The target, a nuclear pore complex subunit from a Bacteroidota bacterium: MDNLIIESTVKTPEVKLNSNGFLEISGKSIPENSIAFYQPLYAWLDNYATNPAAKTELKISLEYFNTSSSKCLLDVLRKLDVLNKSGKSSVSVTWYYEDGDDDMLEAGDDYKSLVPLPFSFMKV

The starting design, a 92-residue minibinder: SIRAELERTLAKLRELKAAGAKRPPQIVTNWIRQSLDDARKAREAAAAGEEISDDDNPAKFPDEIEELFALIRYFFTPEEYDFYRSVYDGNQ

A model of the two together, with the target as the first chain:
Amino acid sequence: MDNLIIESTVKTPEVKLNSNGFLEISGKSIPENSIAFYQPLYAWLDNYATNPAAKTELKISLEYFNTSSSKCLLDVLRKLDVLNKSGKSSVSVTWYYEDGDDDMLEAGDDYKSLVPLPFSFMKV
Amino acid sequence: SIRAELERTLAKLRELKAAGAKRPPQIVTNWIRQSLDDARKAREAAAAGEEISDDDNPAKFPDEIEELFALIRYFFTPEEYDFYRSVYDGNQ
């Protein structure tokens, strides 16, 4: 299957979803329509889950995101939770946060509490 | 839309209640505050004569607003409930 590559803008993150299992969302996520922005990610993940890589590693490196994006991001994580529970792929998440950004660290902890996926936290 | 974002918040709160959670995580609590802020601002904009869609007009989905406050009452203290009510009402 083809990879999903979305270049960043001032309001939207860079997205790199690779069929080899390396997934990345980075930058800023304040799109005017978060549901529309994240729809291609959902579609890609649904297709990827039919024949995934043995290991799936999601890197999340966001400077900030709006409330609608935070809901969309949870939906991304829930699709990965379904994939992990299926046994078809071993899924892990690495949550990046800037040194001193207690709010972003707390957000990562909140997501960890909302999905039963392995989370690693990486200070940058 | 405001209505669509509110429904996503309600769906998650219903799920947390059914799962026996005592209190939503802060990120979900932030969703509640944002929904109330957005709804109040839209109501104020409509009162000022701005044209808004039905899905952005809280007067068009009062049952959803009522359910949100019922879930807030379930998860939070009476003092916190009064705070969220004041955010929606616009009187601090």

The site is mostly helical. The binder's first helix lies along target residues Ile35, Ser68, Lys71, Leu74, Asp75 and Arg78. Its second helix, with the loop leading into it, covers target Phe65, Thr67, Ser70 and the stretch from Glu106 to Leu114. All structures and binding effects here come from prediction, not laboratory tests. Every replacement is in the binder, and each variant is compared with the working design, the best one so far.

## Variant 1: positions 15, 25, 27 and 31

Glu15Met/Pro25His/Ile27His/Trp31Gln touches both helices. Glu15 pairs with target Arg78, and Pro25 rests on Asp110 and Leu114. Ile27 contacts Phe65, Ser70, Asp110 and Tyr111, while Trp31 lies on Thr67 and Lys71 and hydrogen-bonds to Ser70.

The way I see it, this is a large predicted loss, with no reliable placement on the target. Removing a salt bridge while making two hydrophobic side chains polar is probably too much, though the blame can't be divided.

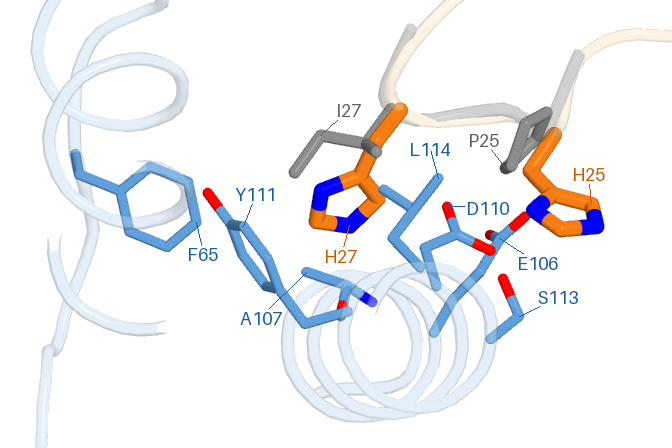
Ile27His and Pro25His laid onto the earlier pose near target Phe65, Asp110, Tyr111 and Leu114, with old side chains gray, new ones orange and target residues blue. Throughout, dashed lines are the polar contacts of just the one model drawn; the text counts only contacts that most of the models share.

## Variant 2: position 27

Ile27Leu swaps isomers at the start of helix 2, where isoleucine touches target Phe65, Ser70, Asp110 and Tyr111 and makes a backbone hydrogen bond with Asp110.

What happens to predicted binding is that it goes up, so this becomes the working design. Leu27 keeps the backbone bond and the packing on Asp110 and Tyr111, but leaves Phe65 and Ser70. The contacts don't explain the gain. Leucine, branching farther from the backbone, may simply sit more comfortably in the helix.

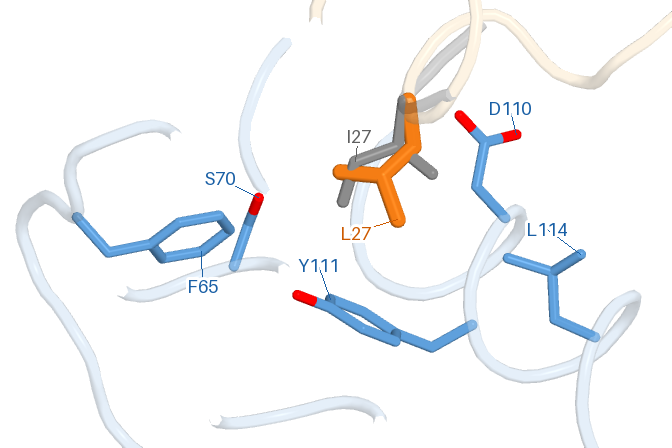
Ile27Leu with target Phe65, Ser70, Asp110 and Tyr111.

## Variant 3: positions 12, 15, 27 and 31

In Lys12Asp/Glu15Thr/Leu27His/Trp31Gln, the outgoing Lys12 lies on target Leu74 near the like-charged Arg78, Glu15's partner. Leu27 sits against Asp110 and Tyr111, and Trp31 spans Thr67, Ser70, Lys71 and Leu74.

Computed for this set: much weaker binding, and no dependable pose. Aspartate could in principle suit Arg78, but histidine at 27 and glutamine at 31 again strip hydrophobic surface from helix 2, which I suspect outweighs any benefit.

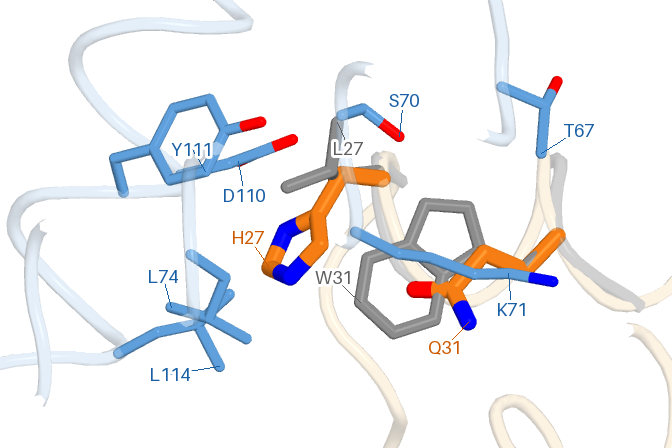
Leu27His and Trp31Gln laid onto the earlier pose near target Thr67, Lys71, Leu74 and Tyr111.

## Variant 4: position 53

Ser53Asp adds a negative charge to a loop, where the serine has no lasting contact with the target.

The predicted outcome for engagement of the target is a loss. Asp53 makes no lasting contact either, so the interface offers no explanation. An effect on the binder's own loop is possible.

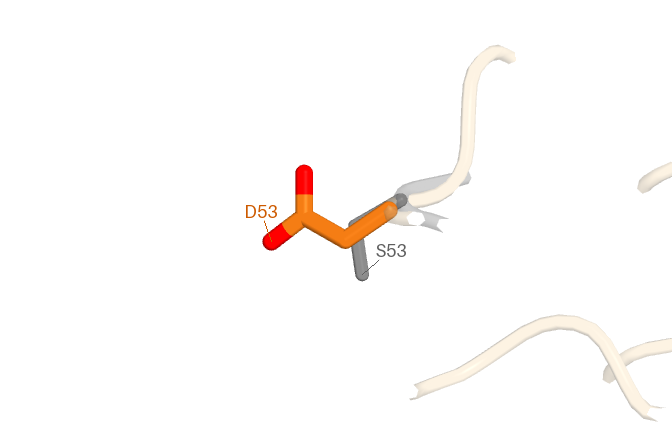
Ser53Asp, with no target residue close enough to be drawn.

## Variant 5: position 35

Ser35Asn puts a larger, neutral amide on helix 2, where serine only grazes target Lys71.

Should it be adopted, the target is expected to be held far more weakly. The complex no longer settles into a trustworthy pose. Losing such a faint contact hardly accounts for that, but the position does appear sensitive.

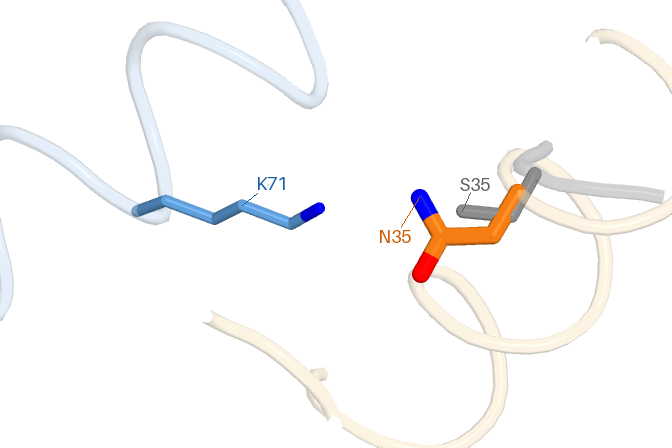
Ser35Asn beside target Lys71.

## Variant 6: position 5

Glu5Asp shortens an acid on helix 1. The glutamate hydrogen-bonds to target Ser68 and has both a salt bridge and a backbone hydrogen bond with Lys71.

I read this as a predicted loss for binding. Asp5 retains only the backbone bond. The charge is the same, so the likely problem is reach: one methylene shorter, the side chain engages neither partner.

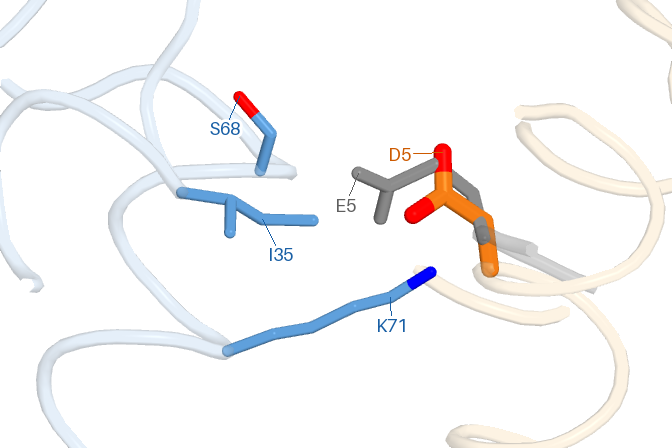
Glu5Asp with target Ile35, Ser68 and Lys71.

## Variant 7: position 34

Gln34Ser trims a helix 2 residue that rests against target Thr67.

Predicted binding stays about where it was, and the working design keeps glutamine. Ser34 still touches Thr67, which suggests that this contact needs neither glutamine's length nor its amide.

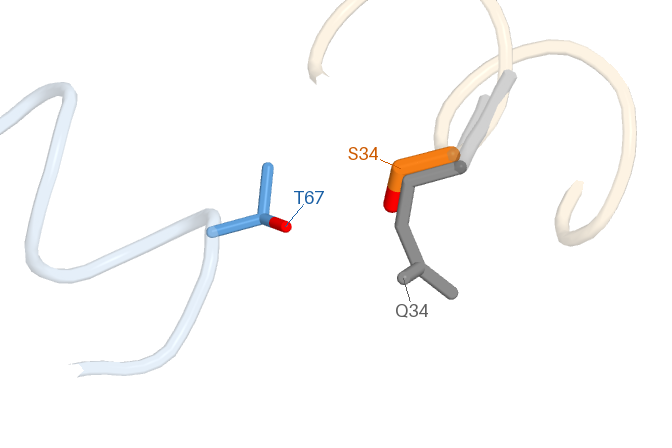
Gln34Ser beside target Thr67.

## Variant 8: positions 5, 8, 27 and 34

Glu5Tyr/Arg8Leu/Leu27Met/Gln34Ser removes Glu5's links to target Ser68 and Lys71, along with Arg8, which lies on Ile35 and Lys71 and pairs with Asp75. Leu27 is on Asp110 and Tyr111, and Gln34 on Thr67.

Computed for the four together: far weaker binding, without a credible docked structure. Gln34Ser is neutral alone, so suspicion falls on the others. A bulky ring at 5 or a more flexible chain at 27 may fit poorly, but neither is tested separately.

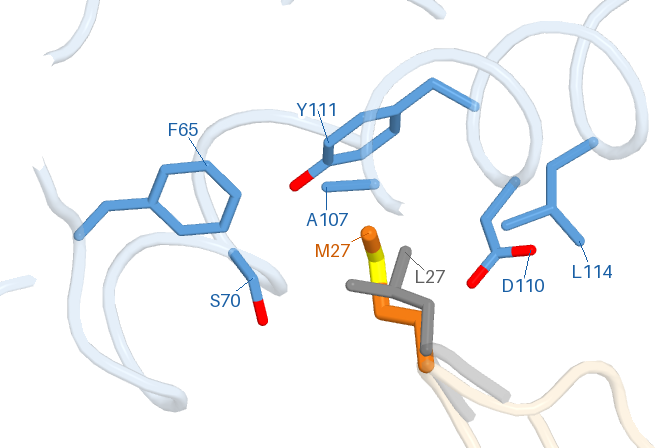
Leu27Met with target Phe65, Asp110, Tyr111 and Leu114.

## Variant 9: positions 5, 8, 27 and 31

Glu5Gly/Arg8Ile/Leu27Trp/Trp31Gln replaces the residues that form salt bridges to target Lys71 and Asp75. It also changes Leu27, against Tyr111, and Trp31, across Thr67, Ser70, Lys71 and Leu74.

The modelled outcome is a large loss, and the binder's position becomes uncertain. Glycine tends to loosen helices, tryptophan may crowd position 27, and glutamine cannot cover what the indole at 31 does. Any of these could contribute.

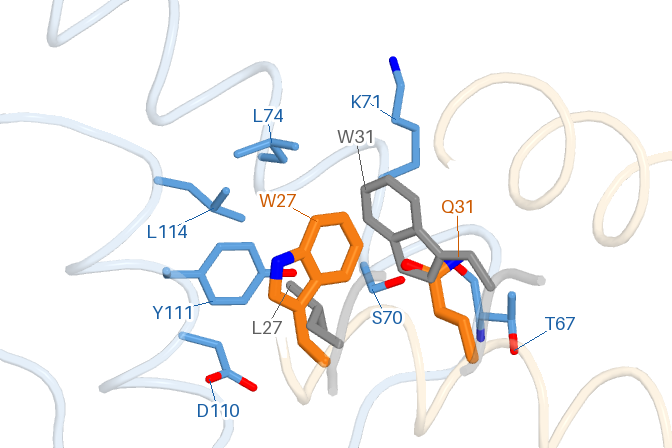
Leu27Trp and Trp31Gln with target Thr67, Lys71, Leu74 and Tyr111.

## Variant 10: position 35

Ser35Asp places a short acid where serine just brushes target Lys71.

With it, the target is predicted to be held far more tightly, and it joins Leu27 in the working design. Asp35 forms a salt bridge with Lys71, and binder Glu5 now packs against Ser68. Asparagine is almost the same size and fares badly here, so the negative charge is very likely what matters.

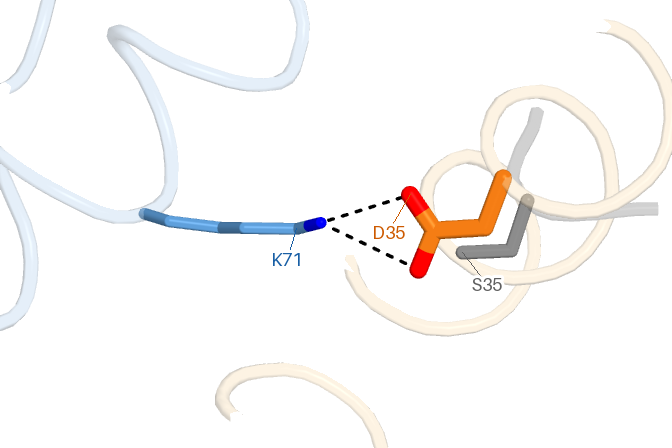
Ser35Asp beside target Lys71.

## Variant 11: positions 16, 27, 34 and 35

Next comes Leu16Phe/Leu27Asn/Gln34Phe/Asp35Glu. Leu16 skims target Leu114, Leu27 contacts Asp110 and Tyr111, Gln34 rests on Thr67, and Asp35 pairs with Lys71.

To my eye this is a heavy predicted loss, with no convincing pose left. Polar asparagine seems a poor neighbor for Tyr111's ring, and the phenylalanines add bulk. Glutamate preserves the charge at 35, but whether its extra length is tolerated can't be read from this mixture.

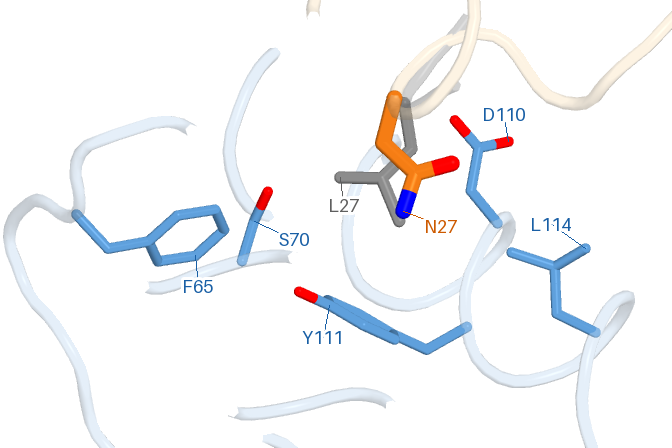
Leu27Asn laid onto the earlier pose near target Phe65, Asp110, Tyr111 and Leu114.

## Variant 12: position 26

Gln26Leu alters a residue at the start of helix 2 that packs against target Glu106 and now also has a backbone hydrogen bond with Asp110.

Here computed binding goes down. Leu26 makes only glancing contact with either acid, and the backbone bond is gone. A polar amide probably suits this acidic edge better than a hydrocarbon does.

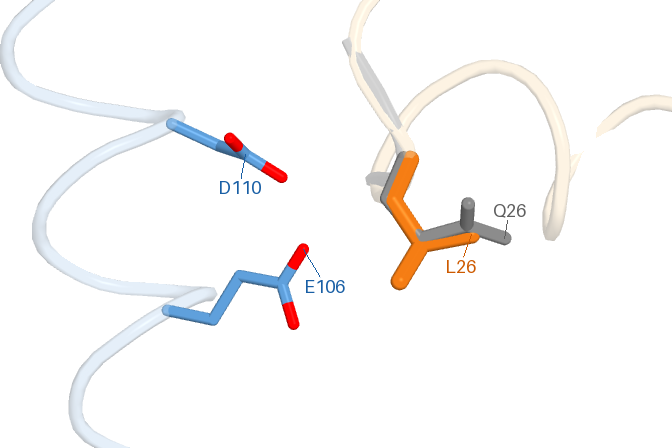
Gln26Leu with target Glu106 and Asp110.

## Variant 13: positions 8, 26, 31 and 60

In Arg8Met/Gln26Leu/Trp31Met/Lys60Ala, the outgoing Arg8 lies on target Ile35 and Lys71, by now without its Asp75 salt bridge. Gln26 meets Glu106 and Asp110, Trp31 spans Thr67, Ser70, Lys71 and Leu74, and the loop residue Lys60 has no consistent partner.

The prediction: much weaker binding, and no well-defined complex. Gln26Leu is already unfavorable alone. Methionine at 31, though hydrophobic, lacks tryptophan's flat face and its NH for Ser70, which plausibly deepens the loss.

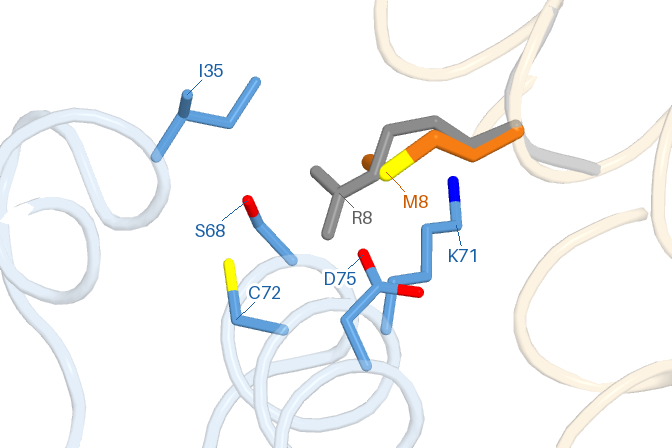
Arg8Met laid onto the earlier pose near target Ile35, Lys71, Cys72 and Asp75.

## Variant 14: positions 5, 8, 12 and 30

Glu5Leu/Arg8Met/Lys12Thr/Asn30Gln takes three charges off helix 1. Glu5 engages target Ser68 and Lys71, Arg8 lies on Ile35 and Lys71, and Lys12 sits on Leu74 close to Arg78. On helix 2, Asn30 grazes Thr67.

The predicted outcome is an improvement, and all four enter the working design. Leu5 packs on Ile35 and Ser68, keeping the backbone bond with Lys71. Met8 adds Cys72 to its contacts, Thr12 hydrogen-bonds to Arg78, and Gln30 still only grazes Thr67. Elsewhere, binder Leu16 and Val28 settle onto Leu114, and Trp31 onto Ser70.

My inference is that covering Ile35 and relieving repulsion at Arg78 repay the lost Glu5 salt bridge, especially with Asp35 serving Lys71. No single replacement can claim the credit.

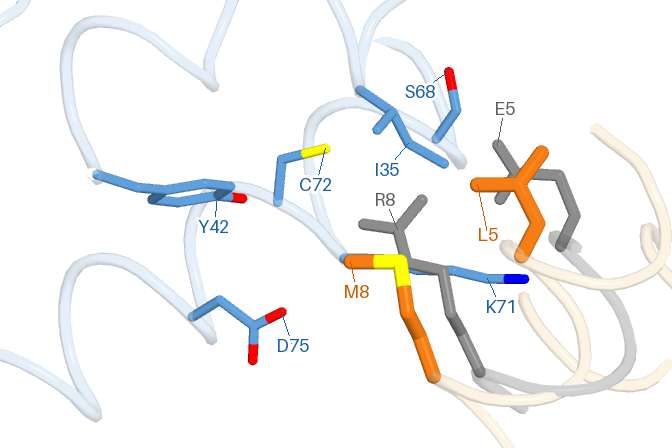
Arg8Met and Glu5Leu with target Ile35, Ser68, Lys71 and Cys72.

## Variant 15: positions 6, 8, 25 and 27

Leu6Phe/Met8Lys/Pro25His/Leu27Ile starts from Leu6 brushing target Lys71, Met8 on Ile35, Lys71 and Cys72, Pro25 on Asp110 and Leu114, and Leu27 on Asp110 and Tyr111.

Adopt these, and the target should be held more weakly, going by the prediction. Phe6 remains peripheral, Lys8 trades Cys72 for a salt bridge with Asp75, His25 adds a hydrogen bond to Ser113, and Ile27 regains Phe65 and Ser70. Extra contacts evidently don't guarantee a gain. Undoing Ile27Leu is a likely cost, and losing proline's rigidity may be another.

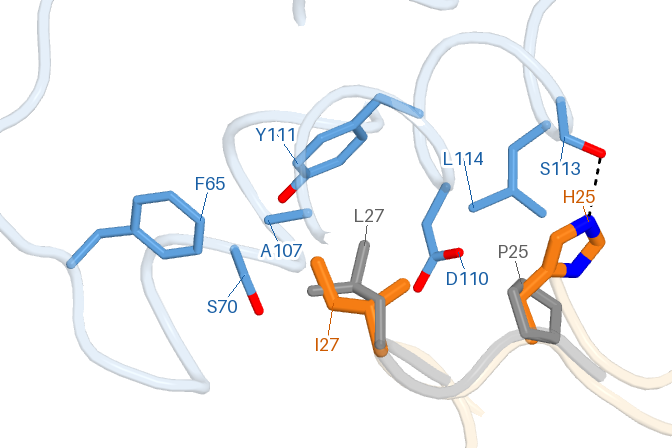
Leu27Ile and Pro25His with target Phe65, Asp110, Tyr111 and Ser113.

## Variant 16: position 27

Leu27Phe puts an aromatic ring where leucine contacts target Asp110 and Tyr111.

As I see it, this is a predicted loss. Phe27 keeps those contacts and the backbone bond and reaches Ala107 and Leu114, but binder Val28 comes off Leu114. The larger ring seems to gain its contacts at its neighbor's expense.

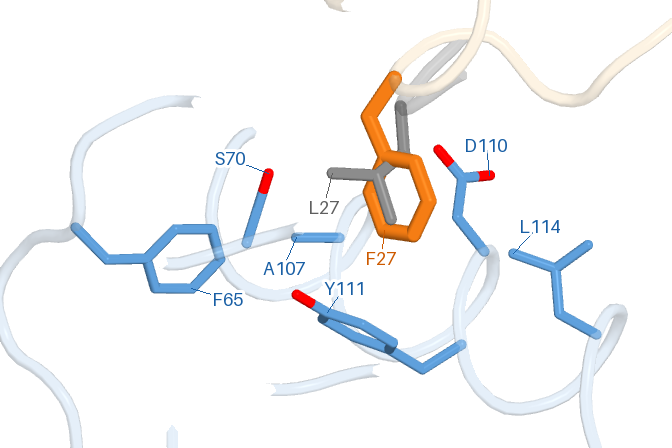
Leu27Phe with target Ala107, Asp110, Tyr111 and Leu114.

## What the target wants

The best design overall is variant 14, carrying Glu5Leu/Arg8Met/Lys12Thr/Ile27Leu/Asn30Gln/Ser35Asp. It is predicted to bind far better than the start, with a confidently modelled interface.

Its sequence: SIRALLEMTLATLRELKAAGAKRPPQLVTQWIRQDLDDARKAREAAAAGEEISDDDNPAKFPDEIEELFALIRYFFTPEEYDFYRSVYDGNQ

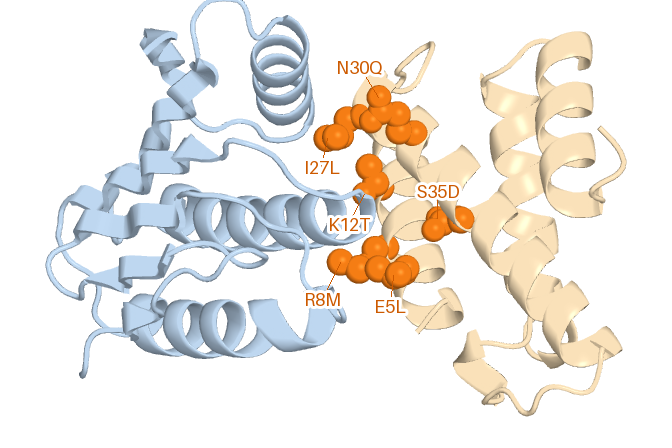
The final complex, target pale blue and binder pale orange, with side chains that differ from the start as orange spheres.

On helix 2, the predictions most clearly favor aspartate at binder position 35, facing target Lys71. They prefer leucine at 27 to isoleucine or phenylalanine against Tyr111, and glutamine at 26 to leucine beside the target's acids. Trp31 looks worth keeping: every variant without it loses its pose, although each has other changes too.

On helix 1, the favored combination is hydrophobic Leu5 and Met8 over target Ile35, with small, polar Thr12 joining Glu15 at Arg78. Binder Thr9 hydrogen-bonds to Lys71, while Leu16, Pro25 and Val28 gather around target Leu114. Position 34 accepts glutamine or serine.

The predictions argue against asparagine at 35, aspartate at 5 or 53, and leucine at 26. Polar side chains at 27 also look risky, though they appear only in combinations, as do all the changes to Trp31.